The target was a DUF3630 family protein from an unclassified Mucilaginibacter.

Target sequence: MKSITNEIGFKEITIVDDCDFELFYLCAENLGKLLGIAYTNQVHDFDSIYWEFDFMGAMFILHYNIYLGISIYSQKGKDSSPADNKILDEIYELIKDSSIVS

Starting minibinder sequence: GLFANMSLSAQALVFLGQNKVTIEPKKRAYFVQYVRHSKGTEEDEEDIRELLKDESDKSIEAALEFFRLVKQ

The predicted pose of the binder on its target:
């Protein structure tokens, strides 16, 4: 997994870039346990899933898309603050060595 | 309306098809993600043009029309 600036210009954690929706549910369960979070505002599309969570007072999205894989990014997207981006970096440090997709 | 009862990805595909254009699937996925999280400003339209800069002019204009319809 890697921490990048994506094609639409904001920071994300790319957990895996080629998978199916079943891996998303496994990832979501493991991430939830690891970070001690619950998901809200769960949106499903035919090719994508968007699950929101709060971590350290900021809102993030766990995102699946059949073309993009699984990622985490700020709910504010391009409008994310430096403080939000620092929290995203903390998420990355907490998960980068974990087996959340296994 | 009909768009209110369809997912955003489905709405985008139908709209692009009605305009007889396509967008590379990965770029379309990013476009839909951007539309979902954007507020609908003119600055957002410039970001969409940059994302889709390698697509045809017809495809870009259709994507912008879709964006405006969703955000009105």
């Amino acid at each position: 997994m890697k921490s990048i600036t994506n094609e639409i210009g904001f920071k994300e954690i790319t957990i895996v870039d080629d998978c199916d929706f079943e891996l998303f549910y496994l990832c979501a369960e493991n991430l939830g346990k690891l970070l001690g979070i619950a998901y809200t505002n769960q949106v499903h599309d035919f090719d994508s899933i968007y699950w929101e969570f709060d971590f350290m007072g900021a809102m993030f999205i766990l995102h699946y898309n059949i073309y993009l894989g699984i990622s985490i990014y700020s709910q504010k997207g391009k409008d994310s603050s430096p403080a939000d981006n620092k929290i995203l970096d903390e998420i990355y440090e907490l998960i980068k060595d974990s087996s959340i997709v296994s | 309306g009909l768009f209110a009862n369809m997912s955003l990805s489905a709405q985008a595909l139908v709209f692009l098809g009605q305009n007889k254009v396509t967008i590379e699937p990965k770029k379309r996925a990013y476009f839909v993600q951007y539309v979902r999280h954007s507020k609908g400003t003119e600055e957002d339209e410039e970001d969409i043009r940059e994302l889709l800069k390698d697509e045809s002019d017809k495809s870009i204009e259709a994507a912008l029309e879709f964006f405006r319809l969703v955000k009105q």

All structures and binding effects described here were computed, and would need experiments to confirm them.

## L13I

The binder with L13I was predicted to bind about as avidly as the running best, at this point the starting design. Binder Leu13, in helix 1, lay against target Phe46, and isoleucine kept that hydrophobic contact despite its different branching. The mutation was not carried forward.

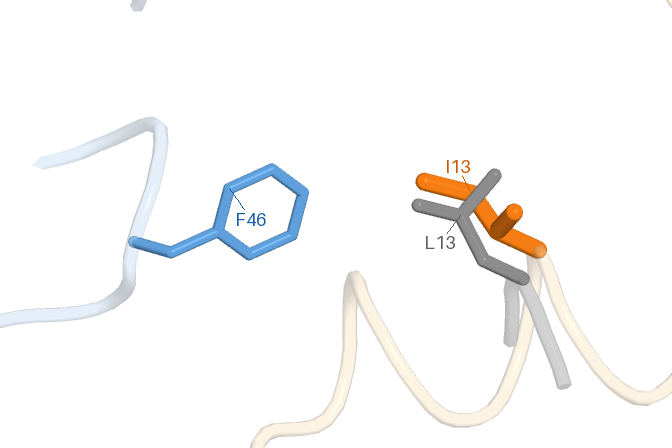
L13I beside target Phe46, with the old side chain in gray, the new one in orange and the target residue in blue. These views use one predicted model apiece and draw its polar contacts as dashes; the text counts only contacts that most of the models share.

## S9Y

Of the running best and the S9Y variant, the better predicted binder was the running best. Binder Ser9, in helix 1, hydrogen-bonded to target Asp45 and Asp47 and rested against Phe46. The variant could not be placed reliably on the target, so its contacts were unknown. Tyrosine was probably too large for this polar spot, and serine stayed.

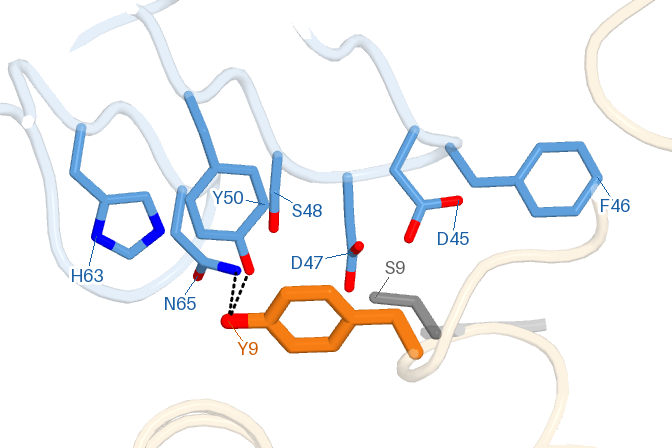
S9Y among target residues including Asp45, Phe46 and Asp47.

## L13F

Judged against the running best, the L13F variant's modelled hold was neither firmer nor looser. The new ring did not maintain leucine's contact with target Phe46, while binder Ser9 gained packing against target Asp45. The lost contact therefore seemed either minor or compensated. Leucine was retained.

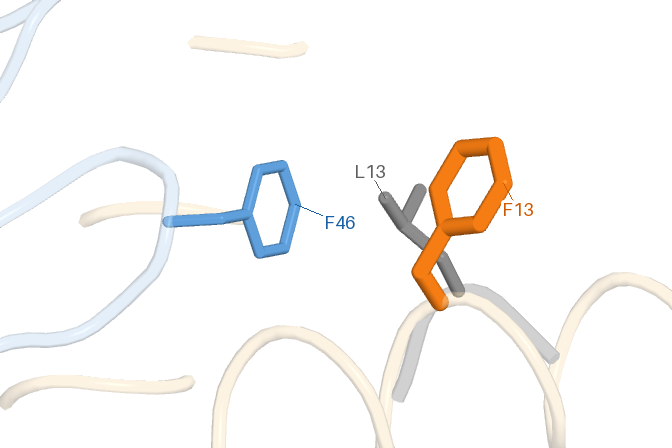
L13F shown with target Phe46.

## D44L

The predicted effect of D44L, relative to the running best, was neutral. Binder Asp44, in helix 3, formed a salt bridge with target Lys78, whereas leucine found no lasting partner. Binder Tyr34 also lost its contacts with that lysine, but binder His37 gained a hydrogen bond to target Tyr73, which may have offset the losses. The mutation was dropped.

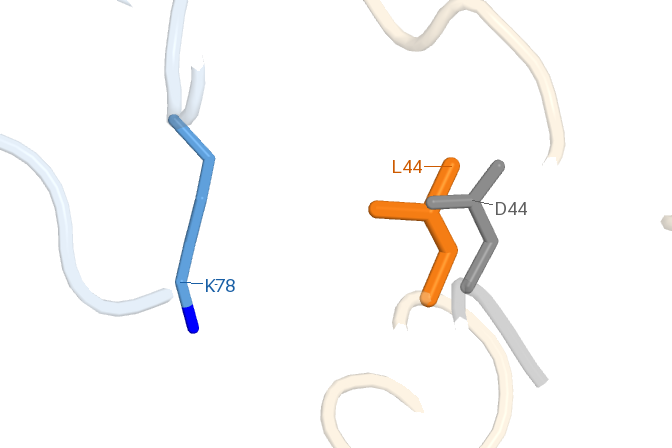
D44L shown with target Lys78.

## R36N and L51M

With R36N and L51M included, the binder was expected to underperform the running best. Binder Arg36, in helix 2, had leaned on target Tyr50, and binder Leu51, in helix 3, on target Glu7 and Ile8. No trustworthy bound arrangement emerged for the variant, and the loss could not be assigned to either mutation. Neither was kept.

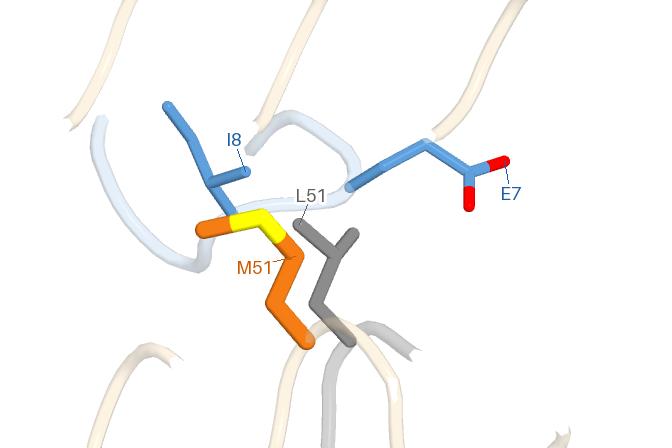
L51M shown with target Glu7 and Ile8.

## K27R

K27R left computed binding essentially unaltered from the running best. Binder Lys27, in helix 2, formed a salt bridge with target Glu7, which arginine did not sustain despite having the same charge. Binder His37 also lost contact with target Ile61. Neither interaction appeared decisive here, and lysine stayed.

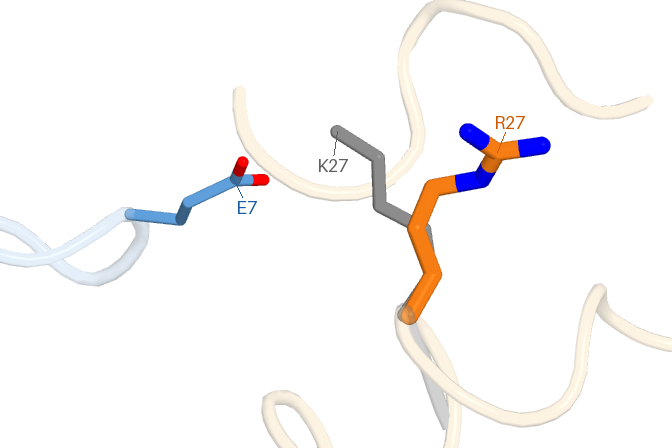
K27R shown with target Glu7.

## S38T

The binder with S38T was predicted to bind far more avidly than the running best. Binder Ser38, in the loop after helix 2, had no persistent target contact, and threonine only grazed target Phe10 and Lys78. The larger change was nearby, where binder Gln33, Tyr34 and His37 all began packing against target Phe10. Threonine's extra methyl group may have settled the end of the helix against this aromatic ring, making the benefit mostly indirect. The variant became the running best.

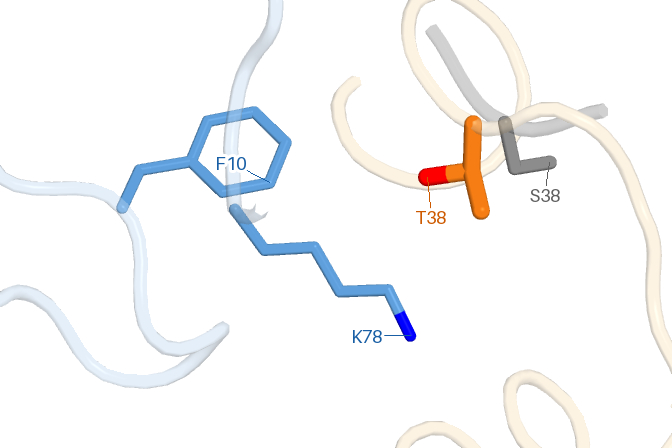
S38T shown with target Phe10 and Lys78.

## L13I and A29Q

Between the running best and the variant with L13I and A29Q, the running best was by far the better predicted binder. Binder Ile13 still met target Phe46. In helix 2, binder Ala29 had sat against target Tyr67 and Leu68; glutamine kept these contacts, reached target Asn65 and hydrogen-bonded to Asp47. However, binder Ser9 lost its hydrogen bonds to target Asp45, and binder Gln33 left target His63.

Since L13I alone had been neutral earlier, A29Q was the likelier cause, perhaps because its bulk displaced neighbouring contacts. Both mutations were discarded.

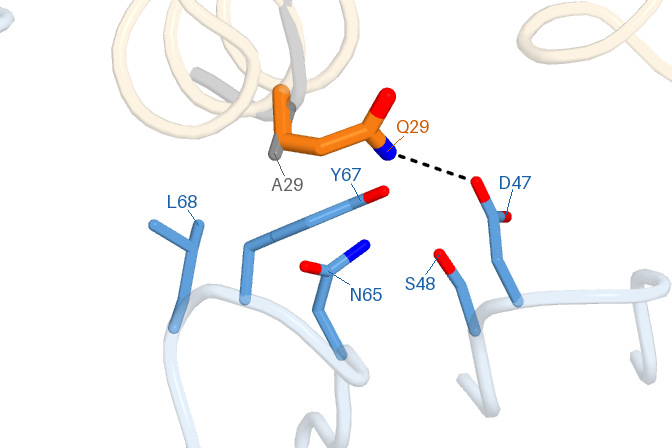
A29Q among target Asp47, Ser48, Asn65, Tyr67 and Leu68.

## L8I

The L8I variant's predicted hold on the target matched that of the running best. At binder position 8, in helix 1, leucine and isoleucine each only brushed target Asp45, so the change of shape probably had little to act on. It was not adopted.

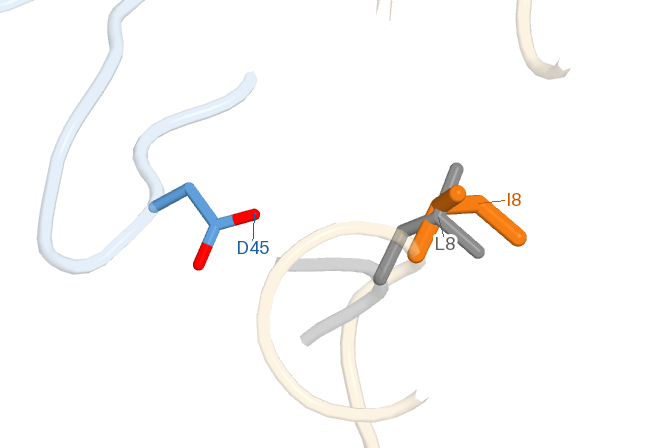
L8I shown with target Asp45.

## D44K

The computed effect of D44K, judged against the running best, was a reduction in binding. The charge reversal traded a salt bridge with target Lys78 for one with target Asp79. Binder Tyr34 lost its hydrogen bond to target Lys78, and binder Gln33 its packing against target Ile8. Uncharged leucine had been tolerated earlier, suggesting that a positive charge near the target lysine mattered more than the missing aspartate. Aspartate stayed.

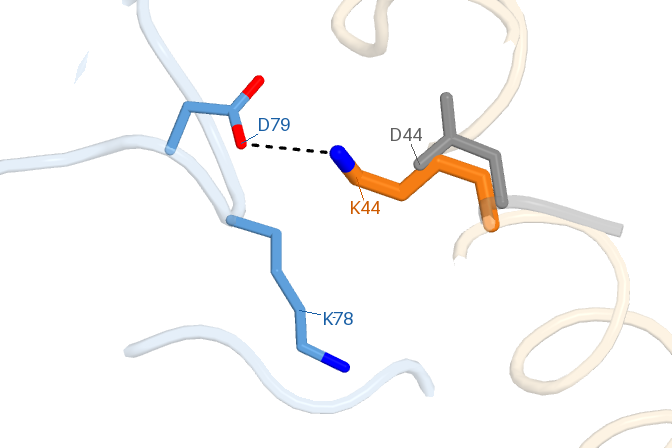
D44K shown with target Lys78 and Asp79.

## D47T

As long as it carried D47T, the binder was expected to fall short of the running best. Binder Asp47, in helix 3, formed a salt bridge with target Lys78, while threonine only skimmed that lysine and target Ile8. The hydrogen bond from binder Tyr34 to the lysine also disappeared, and binder Gln33 came off target Phe10. A new salt bridge from binder Arg36 to target Asp45 apparently did not compensate, and the mutation was dropped.

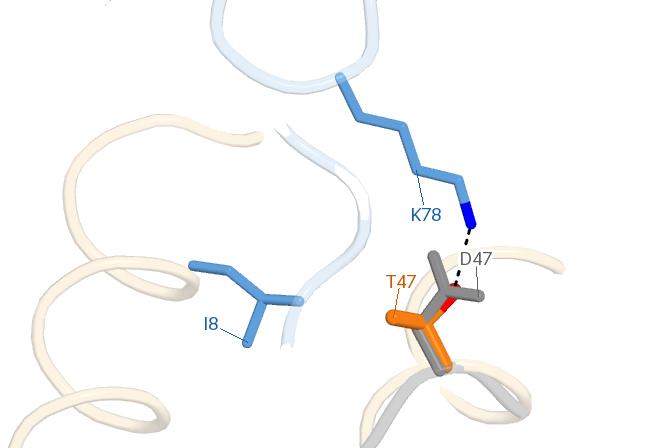
D47T shown with target Ile8 and Lys78.

## Y34F and V35T

Together, Y34F and V35T produced tighter predicted binding than the running best. Both lay in binder helix 2. Phenylalanine kept tyrosine's packing against target Ile8, Phe10 and Lys78 but gave up the hydrogen bond to the lysine, suggesting that the ring mattered more than the hydroxyl. Binder position 35 made no stable target contact before or after. The contacts did not explain the gain, and neither mutation was tested alone. Both entered the running best.

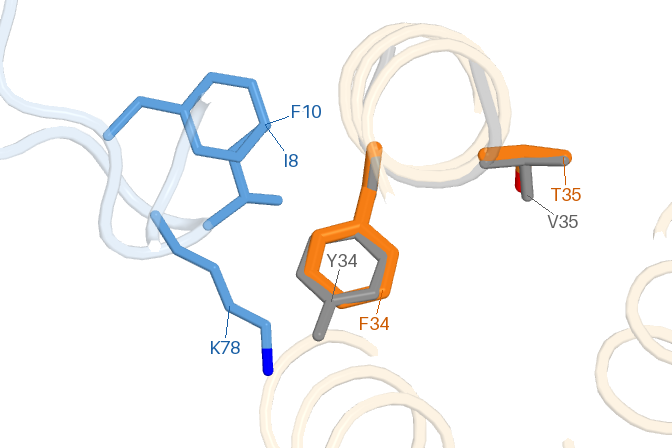
Y34F and V35T shown with target Ile8, Phe10 and Lys78.

## K58A

The binder with K58A was expected to bind about as avidly as the running best. Binder position 58, in helix 4, did not engage the target as either lysine or alanine, which probably explained the indifference. Lysine was retained.

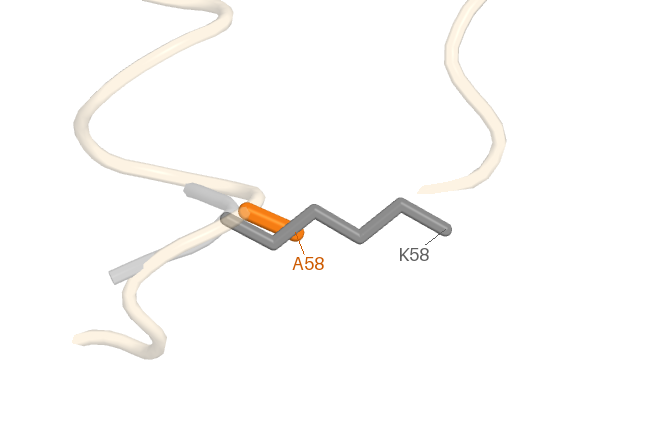
K58A, with no target residue near enough to be drawn.

## Y30R

Of the running best and the Y30R variant, the better predicted binder was the variant. Binder Tyr30, in helix 2, lay across target Asn6, Glu7, Ile8 and Leu68. Arginine preserved that packing and added salt bridges to target Glu7 and Glu12. Its long aliphatic stem plausibly stood in for the ring while its charged tip complemented the acidic patch. Elsewhere, binder Ser9 gained packing against target Asp45, and binder His37 a hydrogen bond to the backbone of target Gln75. The mutation was carried forward.

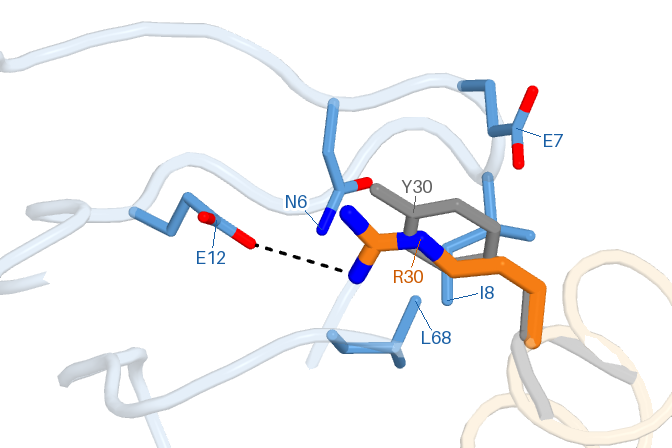
Y30R among target Asn6, Glu7, Ile8, Glu12 and Leu68.

## H37Y and L51A

The joint effect of H37Y and L51A on modelled binding was neutral relative to the running best. In helix 2, binder His37 contacted target Phe10, Ile61 and Tyr73, with hydrogen bonds to Tyr73 and the Gln75 backbone. Tyrosine lost those bonds but extended the packing to target Tyr50 and Gln75. Binder Ala51 scarcely reached target Glu7 and Ile8, where leucine had packed.

Among other shifts, binder Lys27 lost its salt bridge and binder Asp44 approached the like-charged target Asp79. Gains and losses may have cancelled, and neither mutation was kept.

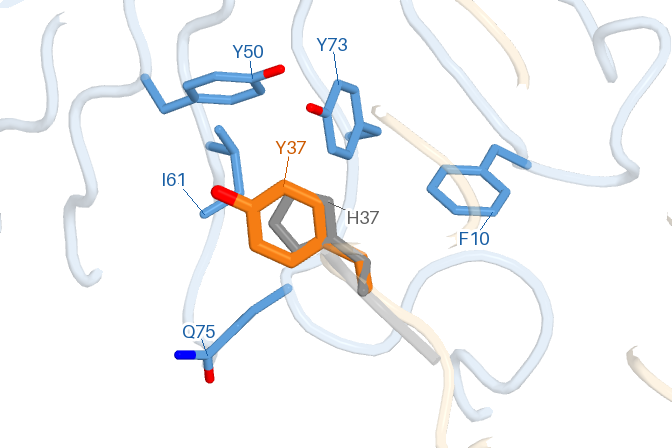
H37Y among target Phe10, Tyr50, Ile61, Tyr73 and Gln75.

## K26I

With K26I included, the binder was predicted to track the running best closely. Binder Lys26, early in helix 2, rested on target Tyr67, whereas isoleucine made only glancing contact with target Glu7, Tyr67 and Leu68. The lysine's packing seemed to contribute little, and the running best was unchanged.

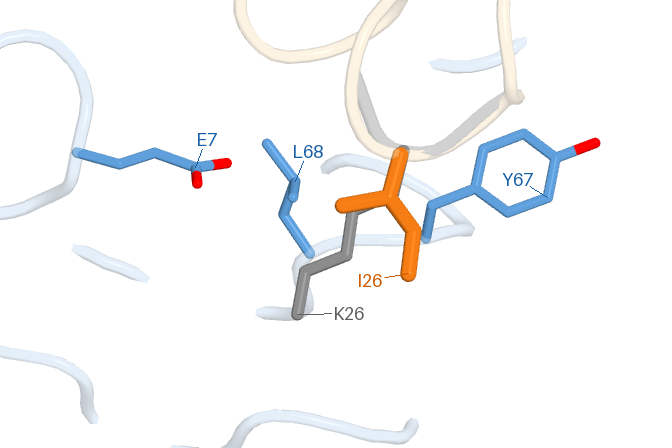
K26I shown with target Glu7, Tyr67 and Leu68.

## A10H and P25S

A10H with P25S gave much the same computed binding as the running best. Binder position 10, in helix 1, still lay against target Phe46, and binder position 25, in helix 2, against target Tyr67. Both sites appeared to accept quite different side chains, but the pair was not adopted.

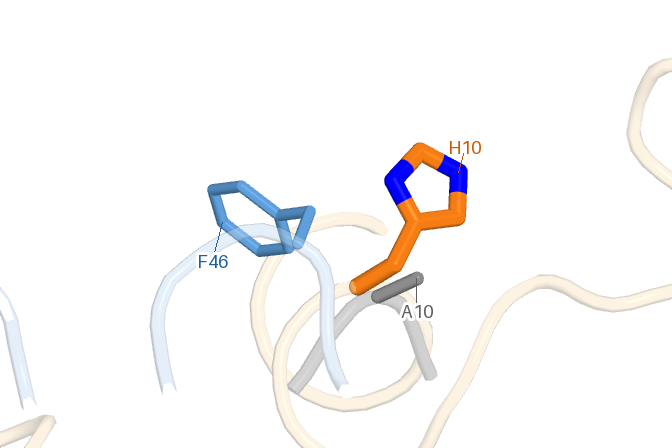
A10H shown with target Phe46.

## R30N

The binder with R30N was predicted to bind far less avidly than the running best. Asparagine touched only target Ile8, losing the salt bridges to target Glu7 and Glu12 and the rest of arginine's packing. Binder Lys27, Gln33 and His37 also lost their respective links to target Glu7, Phe10 and Gln75. A short, neutral side chain apparently supplied neither the reach shared by tyrosine and arginine nor the latter's charge. Arginine stayed.

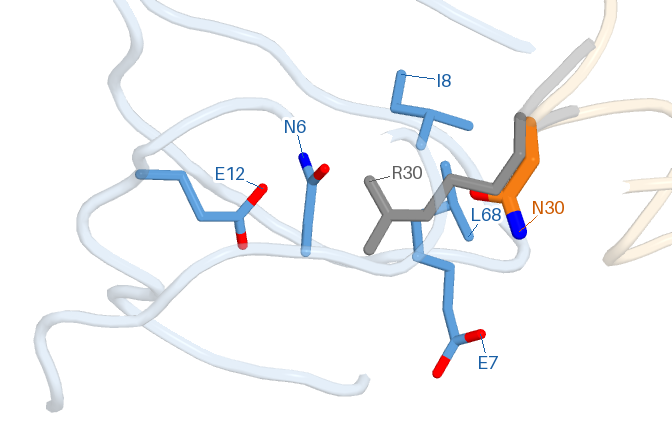
R30N shown with target Asn6, Glu7, Ile8, Glu12 and Leu68.

## F34Y and H37I

Between the running best and the variant with F34Y and H37I, the predictions favored the running best. Binder Tyr34 regained its hydrogen bond to target Lys78. Binder Ile37 still met target Phe10 and Tyr73, but lacked histidine's hydrogen bonds and its contact with target Ile61. Binder Gln33 left target Ile8 and Phe10 while gaining a hydrogen bond to target Tyr73. Binder Glu43 gained a salt bridge to target Lys78, and binder Lys27 lost its own to target Glu7. Either mutation could have caused the decline, and neither was kept.

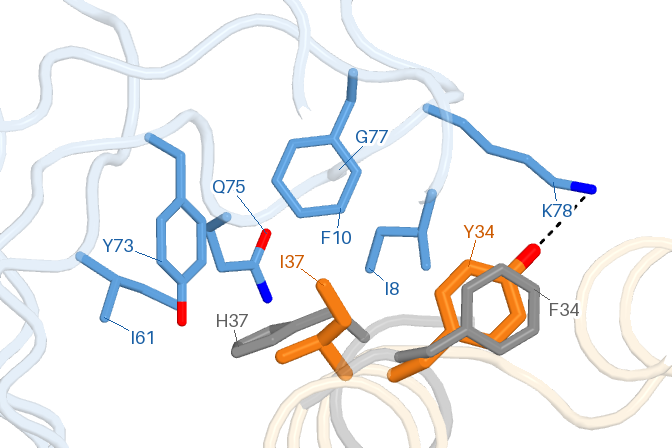
F34Y and H37I among target residues including Ile8, Phe10, Ile61, Tyr73 and Lys78.

## The overall best

The best design carried Y30R, Y34F, V35T and S38T. It was predicted to bind far better than the starting design, with a confidently modelled interface.

Final sequence: GLFANMSLSAQALVFLGQNKVTIEPKKRARFVQFTRHTKGTEEDEEDIRELLKDESDKSIEAALEFFRLVKQ

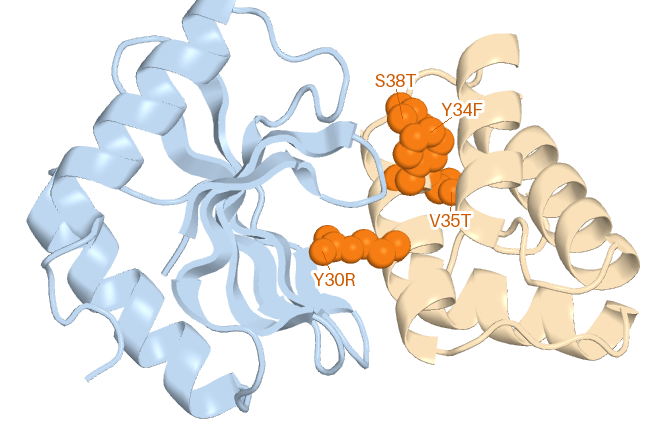
The final complex, with the target in pale blue, the binder in pale orange and the side chains that differ from the start as orange spheres.

## What the predictions favored

Binder helix 2 carried much of the modelled interface. At position 30, the predictions favored a long, positive side chain that could lie across target Ile8 and Leu68 and pair with target Glu7 and Glu12. They also favored threonine at binder position 38, with binder Gln33 and His37 against target Phe10 and Tyr73. Binder Phe34, against target Ile8 and Lys78, was favored together with binder Thr35, though their separate contributions remained unknown.

Outside that region, the predictions favored a small hydrogen-bonding residue at binder position 9, facing target Asp45 and Asp47, and an acidic residue at binder position 47, facing target Lys78. Binder positions 8, 10, 13, 25, 26, 27 and 58 tolerated substitution without predicted benefit.

The binder changes to avoid were a short, neutral residue at position 30, bulk at 9 and probably at 29, a positive charge at 44, and loss of the negative charge at 47. R36N with L51M, and F34Y with H37I, were disfavored as pairs. A new hydrogen bond or salt bridge did not ensure tighter predicted binding, particularly when existing contacts were lost around it.